A binder for this site on a BLUF domain-containing protein from an unclassified Maritimibacter faces a mixed chemical problem. The surface combines an exposed tryptophan, aliphatic side chains and prolines with charged residues and open stretches of loop backbone. Covering nonpolar groups is generally favorable, but any polar group buried along with them needs a partner to replace the water it loses.

The target sequence is: MLKPGPGIRAICPRHISANGIVLDIQVVYISLALHPMGHPSDQEILQQSDARCRALGMTGFLFRTGRYFVQVLEGTARDVWTVMTAIRRDPRHDILREWPPVLAPQRTFDGWSMGYGPLDRDGVLFMLSKNCPFDTPRDALVDQLLRISASQN

The starting design, an 82-residue helical minibinder, is: MEEIARILQRLGDDVTGIMIFINLLEKENALELIKRAEEGDEEALEELFELAREYARDLGMSEEELRRRVRRWIEKIKRGAQ

A model of the two together, with the target as the first chain:
Amino acid sequence: MLKPGPGIRAICPRHISANGIVLDIQVVYISLALHPMGHPSDQEILQQSDARCRALGMTGFLFRTGRYFVQVLEGTARDVWTVMTAIRRDPRHDILREWPPVLAPQRTFDGWSMGYGPLDRDGVLFMLSKNCPFDTPRDALVDQLLRISASQN
Amino acid sequence: MEEIARILQRLGDDVTGIMIFINLLEKENALELIKRAEEGDEEALEELFELAREYARDLGMSEEELRRRVRRWIEKIKRGAQ
């Protein structure tokens, strides 16, 4: 069987074997912001998140909606650990739920971006805020955030 | 790979366990240690505990709690999520 495209290296450019190598992962969380939307801390959070993600080559989307932050964050397991440890300790919000991390050999997001606005009336994020925000399936939430990211950028 | 995906899937919705094991799996011998621990090798289990200590420290987890959790995580990996 001929390999599709040029060689094995082209099939797995950033995904190296598990033996002592870097694993890319994706995490998703929702948190309750300490302050209402528009508080000066929002800009400070955005600036710090942007600088950190740019420095580490991370991708994802940070969404500020009502009293909540919702974020998808993609990067190496080491960098995600470091950033999530800082996020969990940040007193400007209280994490309500983290979904289980998943392997992300192909990133879902092109870069890192931010957005804010109301929840869609019929969207997954509306369900999160109104009826049962912590039971939303992970994939549906990520897809909704990707859609919002695309609409605001 | 398939074996890494199996391990993570079997941890189910244990966010802490998955985060720790993903970082452990970047270490060269992690897959072998996990397999030996699944088979009951106490030395392998102790090595996994030692590797996990730095991550547990970030979470404020005591050594005795970490030992209990590592055993529970290995059992989940061995038997699957249920």
């Amino acid at each position: 069987m001929l390999k599709p495209g040029p060689g094995i290296r082209a099939i797995c450019p950033r995904h190296i074997s598990a033996n002592g190598i870097v694993l890319d992962i994706q995490v998703v969380y929702i948190s309750l912001a300490l302050h209402p939307m528009g508080h000066p801390s929002d800009q400070e959070i955005l600036q710090q998140s942007d600088a950190r993600c740019r420095a580490l080559g991370m991708t994802g989307f940070l969404f500020r909606t009502g009293r909540y932050f919702v974020q998808v964050l993609e990067g190496t397991a080491r960098d995600v650990w470091t950033v999530m440890t800082a996020i969990r300790r940040d007193p400007r919000h209280d994490i309500l739920r983290e979904w289980p991390p998943v392997l992300a050999p192909q990133r879902t997001f092109d870069g890192w971006s931010m957005g804010y606005g109301p929840l869609d009336r019929d969207g997954v994020l509306f369900m999160l805020s109104k009826n049962c925000p912590f039971d939303t399936p992970r994939d549906a939430l990520v897809d909704q955030l990707l859609r919002i990211s695309a609409s605001q950028n | 790979m398939e074996e890494i995906a199996r391990i993570l899937q079997r941890l189910g919705d244990d966010v802490t366990g998955i985060m720790i094991f993903i970082n452990l799996l970047e270490k060269e011998n992690a897959l072998e240690l996990i397999k030996r621990a699944e088979e009951g090798d106490e030395e392998a289990l102790e090595e996994l505990f030692e590797l996990a200590r730095e991550y547990a420290r970030d979470l404020g987890m005591s050594e005795e709690e970490l030992r209990r959790r590592v055993r529970r995580w290995i059992e989940k990996i061995k038997r699957g999520a249920q």

The binder's second helix lies across the site, from target Glu98, Pro100 and Pro101 to the target loop around Ile21. Its first helix meets target Leu23 and Leu103, and its fourth meets target Trp81. All structures and outcomes here come from computational prediction, and none from an experiment. Each step is made on, and compared with, the current lead, the best design so far.

The first step makes the edit Leu25→Pro in the binder's second helix, where leucine only grazes target Leu23. The variant is predicted to bind far worse and is set aside. No reliable pose emerges. Proline lacks the amide hydrogen that a helix needs, so it probably distorts this part of the binding surface.

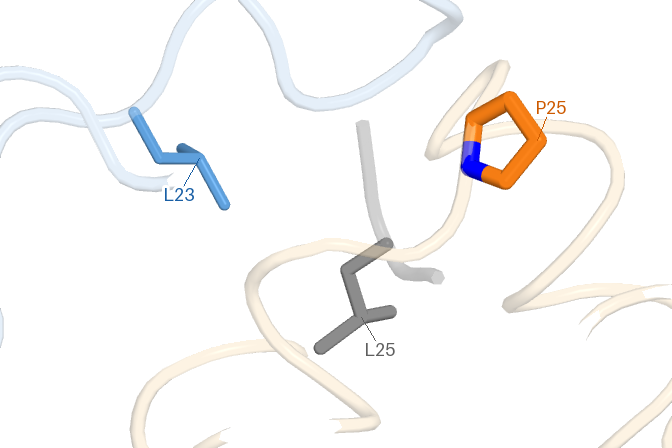
Leu25→Pro overlaid on the earlier pose, with the old side chain in gray, the new one in orange and target Leu23 in blue. Dashes in these pictures mark polar contacts in a single prediction; only those that persist from model to model count as bonds in the text.

Next comes Asp58→Tyr in the fourth helix. The aspartate lies against target Trp81 and hydrogen bonds to it, and also makes a backbone hydrogen bond with target Arg89. This edit is computed to be strongly unfavorable. The binder can no longer be placed with confidence, perhaps because a bulky ring cannot reproduce the geometry of a short carboxylate.

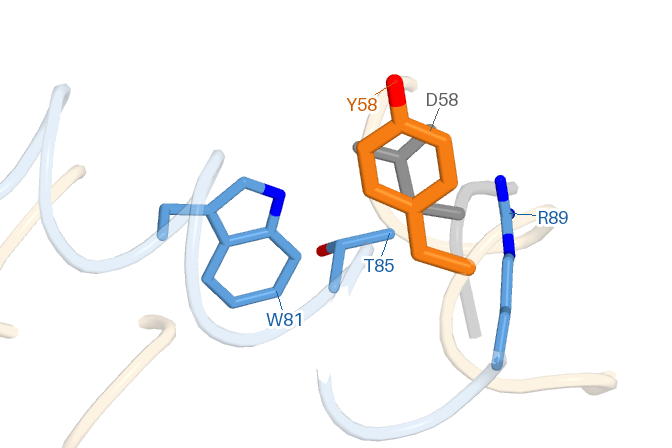
Asp58→Tyr overlaid on the earlier pose, with target Trp81, Thr85 and Arg89.

Glu28→Pro alters a binder loop residue that only brushes target Asn19. The edit is expected to enhance affinity, and this variant becomes the current lead. The proline now rests against Asn19. In a loop, its restricted backbone may help hold a shape suited to the target.

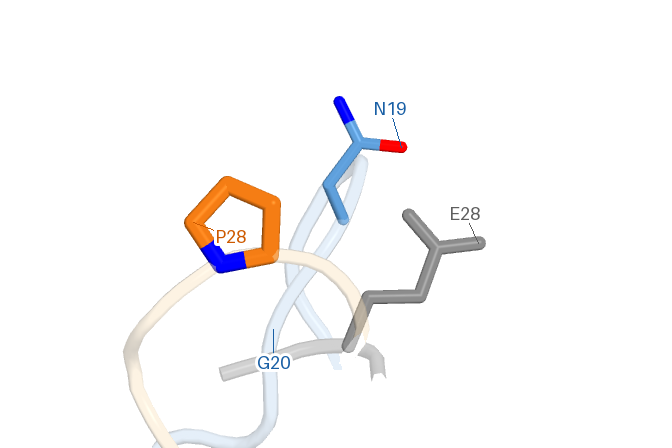
Glu28→Pro beside target Asn19 and Gly20.

Ile20→Gln replaces a second-helix residue that leans on target Trp81. It is predicted to be highly deleterious, so isoleucine stays. The complex has no dependable pose, and the likely reason is that a polar amide makes a poor substitute for hydrocarbon against the indole ring.

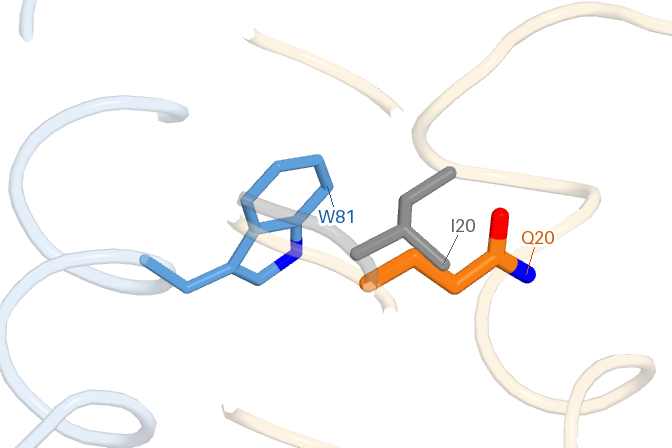
Ile20→Gln beside target Trp81.

Binder Leu59 touches the same tryptophan from the fourth helix, and the next edit is Leu59→Ala. This is expected to reduce affinity and is not kept. Alanine still reaches Trp81, but other contacts shift: binder Met19 gains target Val80 and Met84, while binder Ile22 loses target Ala77 and binder Asn23 loses Trp81. The larger leucine may help set how the helices sit on the target.

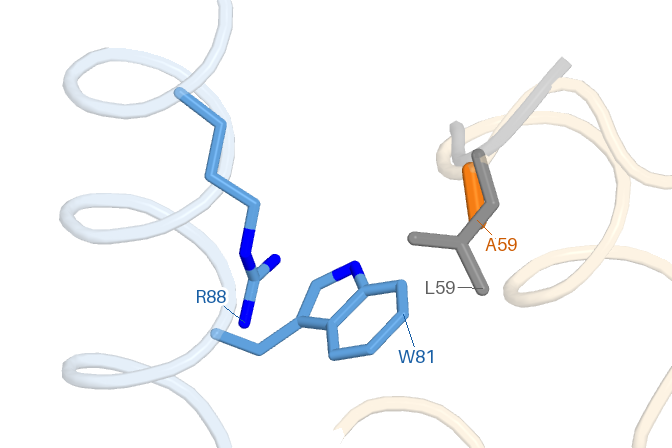
Leu59→Ala with target Trp81 and Arg88.

In the first helix, Leu8→Met changes a residue that contacts target Leu103. The edit is computed to be favorable and joins Pro28 in the current lead. Methionine reaches both Val102 and Leu103 of the target, plausibly because it is longer and more flexible. Elsewhere, binder Met19 gains target Ile25 and binder Asn23 hydrogen bonds to the backbone of target Ala77, although Pro28 loses its contact with target Asn19.

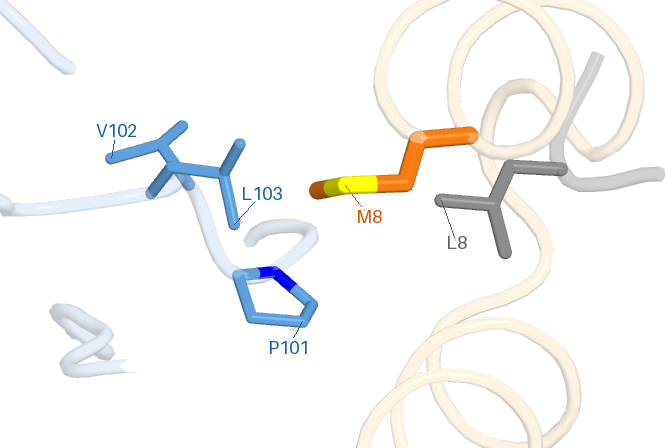
Leu8→Met with target Pro101, Val102 and Leu103.

Leu31→Met makes the same exchange in the third helix, where leucine scarcely reaches target Ile21. It is predicted to be neutral, and the current lead stands. Methionine finds no consistent partner on the target, suggesting that this position is too peripheral for a conservative edit to matter.

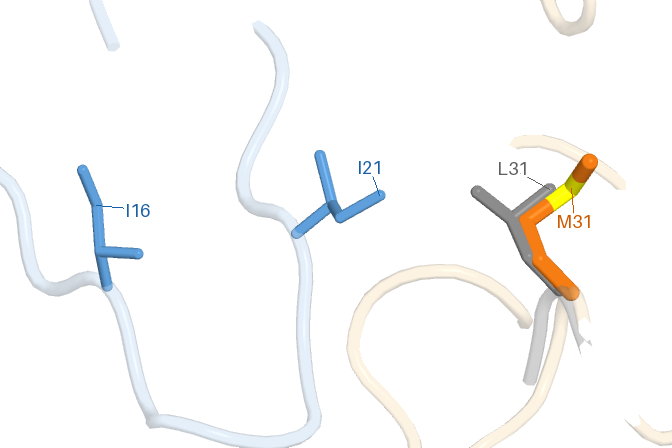
Leu31→Met with target Ile16 and Ile21.

The following step combines Ile18→Ala, Ile22→Val and Pro28→Ala. Binder Ile18 touches target Pro101, Ile22 sits among target Leu23, Ile25 and Ala77, and Pro28 grazes target Ala18. The variant is predicted to bind better, and all three edits are carried forward. The smaller residues at 18 and 22 keep the same partners, and Ala28 meets target Asn19. Binder Val15 gains target Trp99, and binder Glu26 gains contact with target Ile21 and a hydrogen bond to the backbone of target Leu23, while binder Leu25 loses a backbone bond to Ile21. Less bulk may let the helix settle more snugly, but no single edit can be credited.

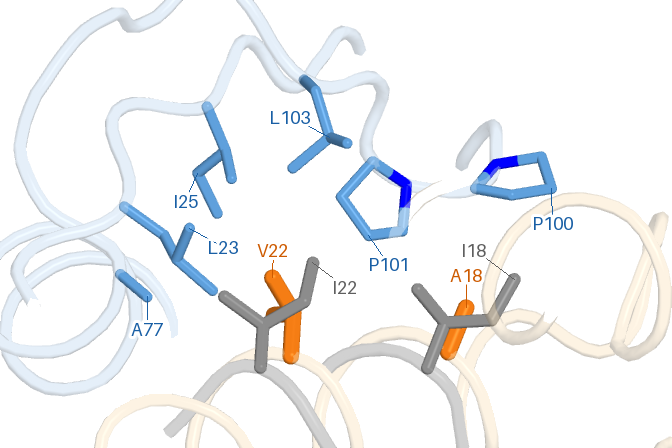
Ile22→Val and Ile18→Ala with target Leu23, Ile25, Ala77 and Pro101.

Asp58→Gln replaces the aspartate that bonds to target Trp81 and Arg89 and now also touches target Thr85. The edit is expected to reduce affinity greatly and is discarded. Glutamine holds no steady contact, and binder Glu26, far across the interface, loses contacts with target Ile21 and Val22. As with tyrosine, the inference is that aspartate's length and charge help anchor the whole pose.

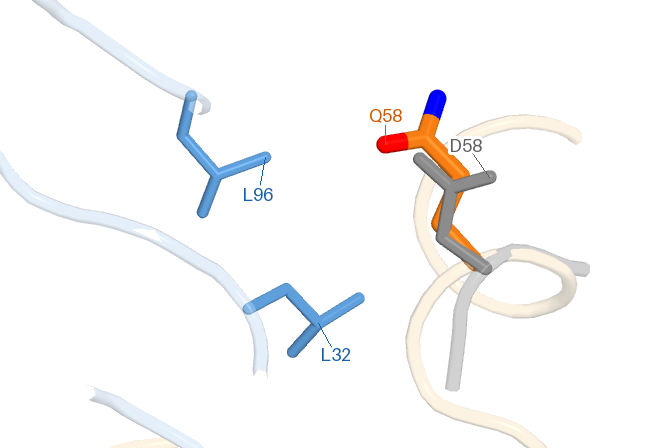
Asp58→Gln, with the earlier binder overlaid on the new pose, near target Leu32 and Leu96.

A helical turn away, Tyr55→Val exchanges a ring lying against target Trp81 for a small branched group. The result is computed to be very unfavorable. Valine makes no lasting target contact. Binder Thr16 and Leu59 form new interactions with Trp81, but Asn23 loses its contact with that residue and Asp58 its hydrogen bond. The ring at 55 probably helps organize the binder around the indole.

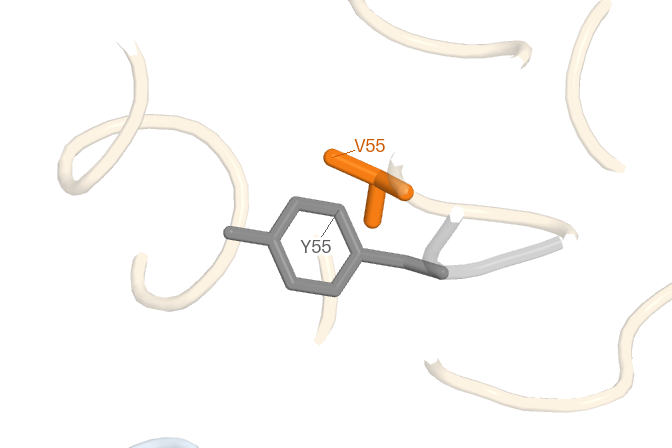
Tyr55→Val, with the earlier binder overlaid on the new pose and no target residue near enough to draw.

Tyr55→His puts an imidazole in place of that same tyrosine beside target Trp81. This variant is predicted to bind about as well, and tyrosine is retained. Histidine preserves the contact with Trp81. Taken with the valine result, this suggests that a flat aromatic side chain matters more than the phenol itself.

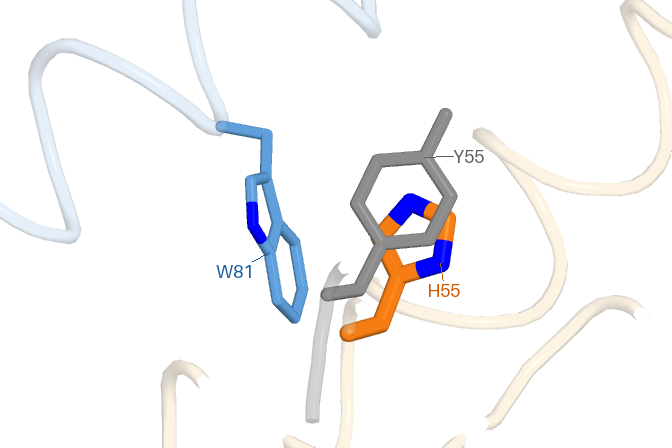
Tyr55→His beside target Trp81.

Val15→Ala, Glu26→Ala and Ala28→Pro are then made together. Binder Val15 covers target Glu98, Trp99 and Pro100, and Ala28 touches target Asn19. Binder Glu26 lies against target Ile21, Val22, Leu23 and Ala77, hydrogen bonding to the backbones of Ile21 and Leu23. The combination is predicted to be strongly deleterious. Ala15 keeps its partners and Pro28 touches target Asn19 and Gly20, but Ala26 retains only the backbone bond with Ile21 and packing against Leu23. Binder Val22 also loses target Leu23 and Ala77. Removing the glutamate is a plausible cause, though this step does not isolate it.

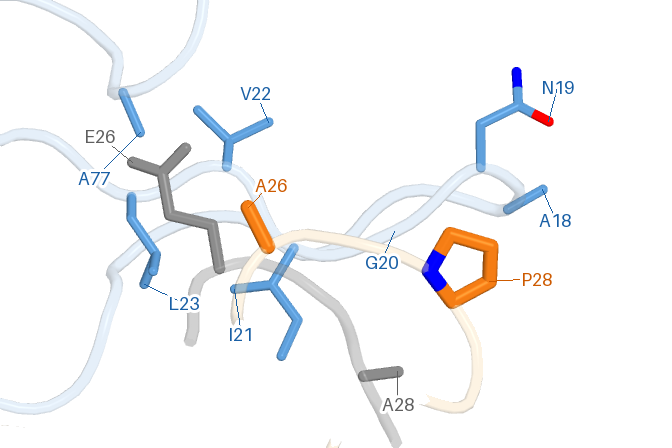
Glu26→Ala and Ala28→Pro with target Ala18 through Leu23 and Ala77.

Glu26→Arg changes only that glutamate, with its hydrogen bonds to target Ile21 and Leu23. The variant is predicted to bind much worse, and the current lead is unchanged. No trustworthy pose is found. Arginine's side chain is longer and donates hydrogen bonds, so it probably cannot replace a carboxylate that accepts one from the target backbone.

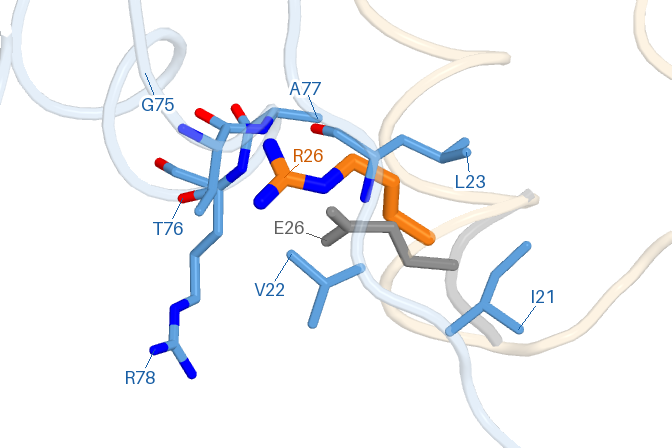
Glu26→Arg overlaid on the earlier pose, with target Ile21, Val22, Leu23, Ala77 and Arg78.

Another step joins Val15→Leu, Ala18→Leu and Glu26→Asn. The old residues contact, respectively, target Glu98 through Pro100, target Pro101, and target Ile21 through Leu23 along with Ala77. Together the edits are expected to reduce affinity sharply. Leu15 keeps only Glu98, Leu18 touches Pro100 and Pro101, and Asn26 touches only Leu23, with both hydrogen bonds gone. The leucines may displace the helix, or asparagine may be too short, and these effects cannot be separated.

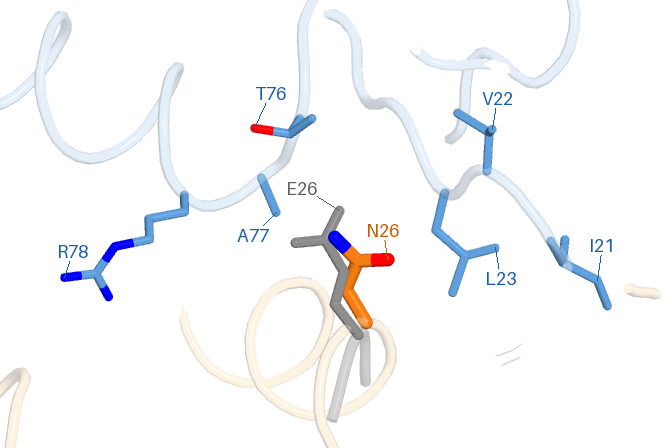
Glu26→Asn with target Ile21, Val22, Leu23 and Ala77.

Asn23→Tyr, Tyr55→Ile and Asp58→Glu together alter three binder residues that touch target Trp81. Asn23 also hydrogen bonds to the backbones of target Ala77 and Arg78, and Asp58 to Trp81 and target Arg89. This set is computed to be highly unfavorable. The pose is too uncertain to assign contacts. Losing the ring at 55 and the aspartate at 58 echoes earlier steps, but each edit's share is unknown.

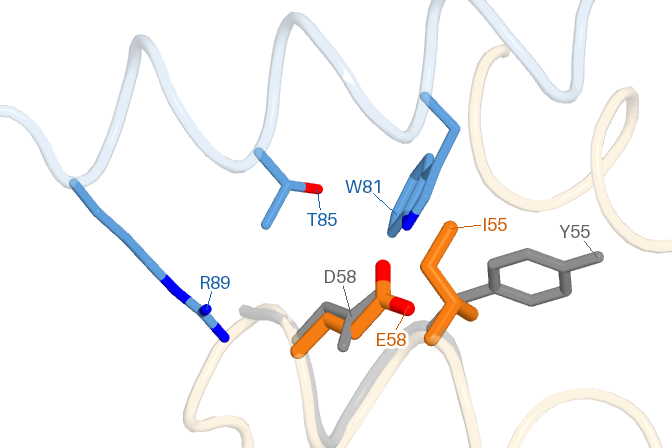
Asp58→Glu and Tyr55→Ile overlaid on the earlier pose, with target Trp81, Thr85 and Arg89.

Val22→Arg replaces the binder residue nestled among target Leu23, Ile25 and Ala77. The edit is predicted to be severely deleterious, and valine remains. The binder has no well-defined placement, most likely because this compact nonpolar patch offers neither room for arginine nor a partner for its charge.

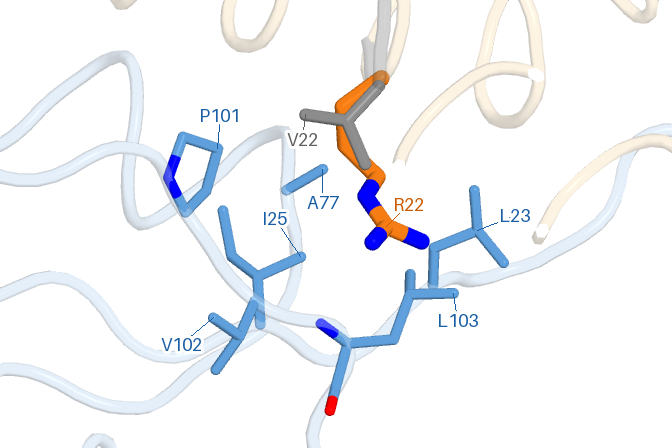
Val22→Arg overlaid on the earlier pose, with target Leu23, Ile25, Ala77 and Pro101.

The best design overall carries Leu8→Met, Ile18→Ala, Ile22→Val and Glu28→Ala, the last reached by way of proline. It is predicted to bind far better than the starting design, with a confidently modelled interface.

Its sequence is: MEEIARIMQRLGDDVTGAMIFVNLLEKANALELIKRAEEGDEEALEELFELAREYARDLGMSEEELRRRVRRWIEKIKRGAQ

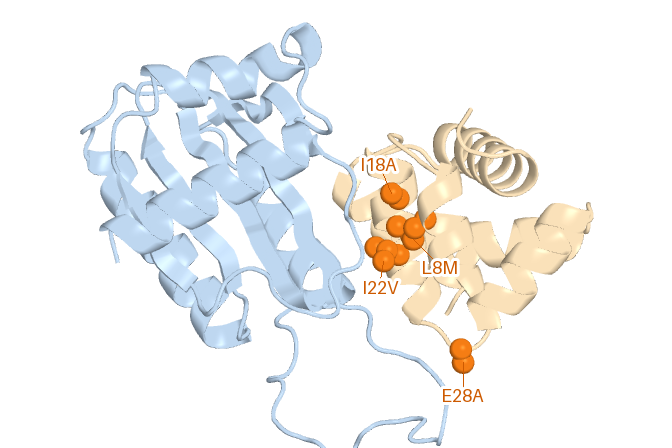
The final complex, with the target in pale blue, the binder in pale orange and side chains that differ from the start as orange spheres.

The predictions favor a binder that surrounds target Trp81, with nonpolar side chains at binder positions 19, 20 and 59, an aromatic ring such as tyrosine or histidine at 55, and a hydrogen-bonding aspartate at 58. Along the second helix they favor compact nonpolar residues at 15, 18 and 22, though the evidence on size comes mostly from combined edits. Binder Glu26 and Asn23 supply hydrogen bonds to the target backbone. At the margins, methionine is preferred to leucine at 8, and loop position 28 accommodates proline or alanine. The changes to avoid are proline at helical position 25, a polar amide at 20, arginine at 22 or 26, smaller aliphatic residues at 55 or 59, and replacement of the carboxylates at 26 and 58.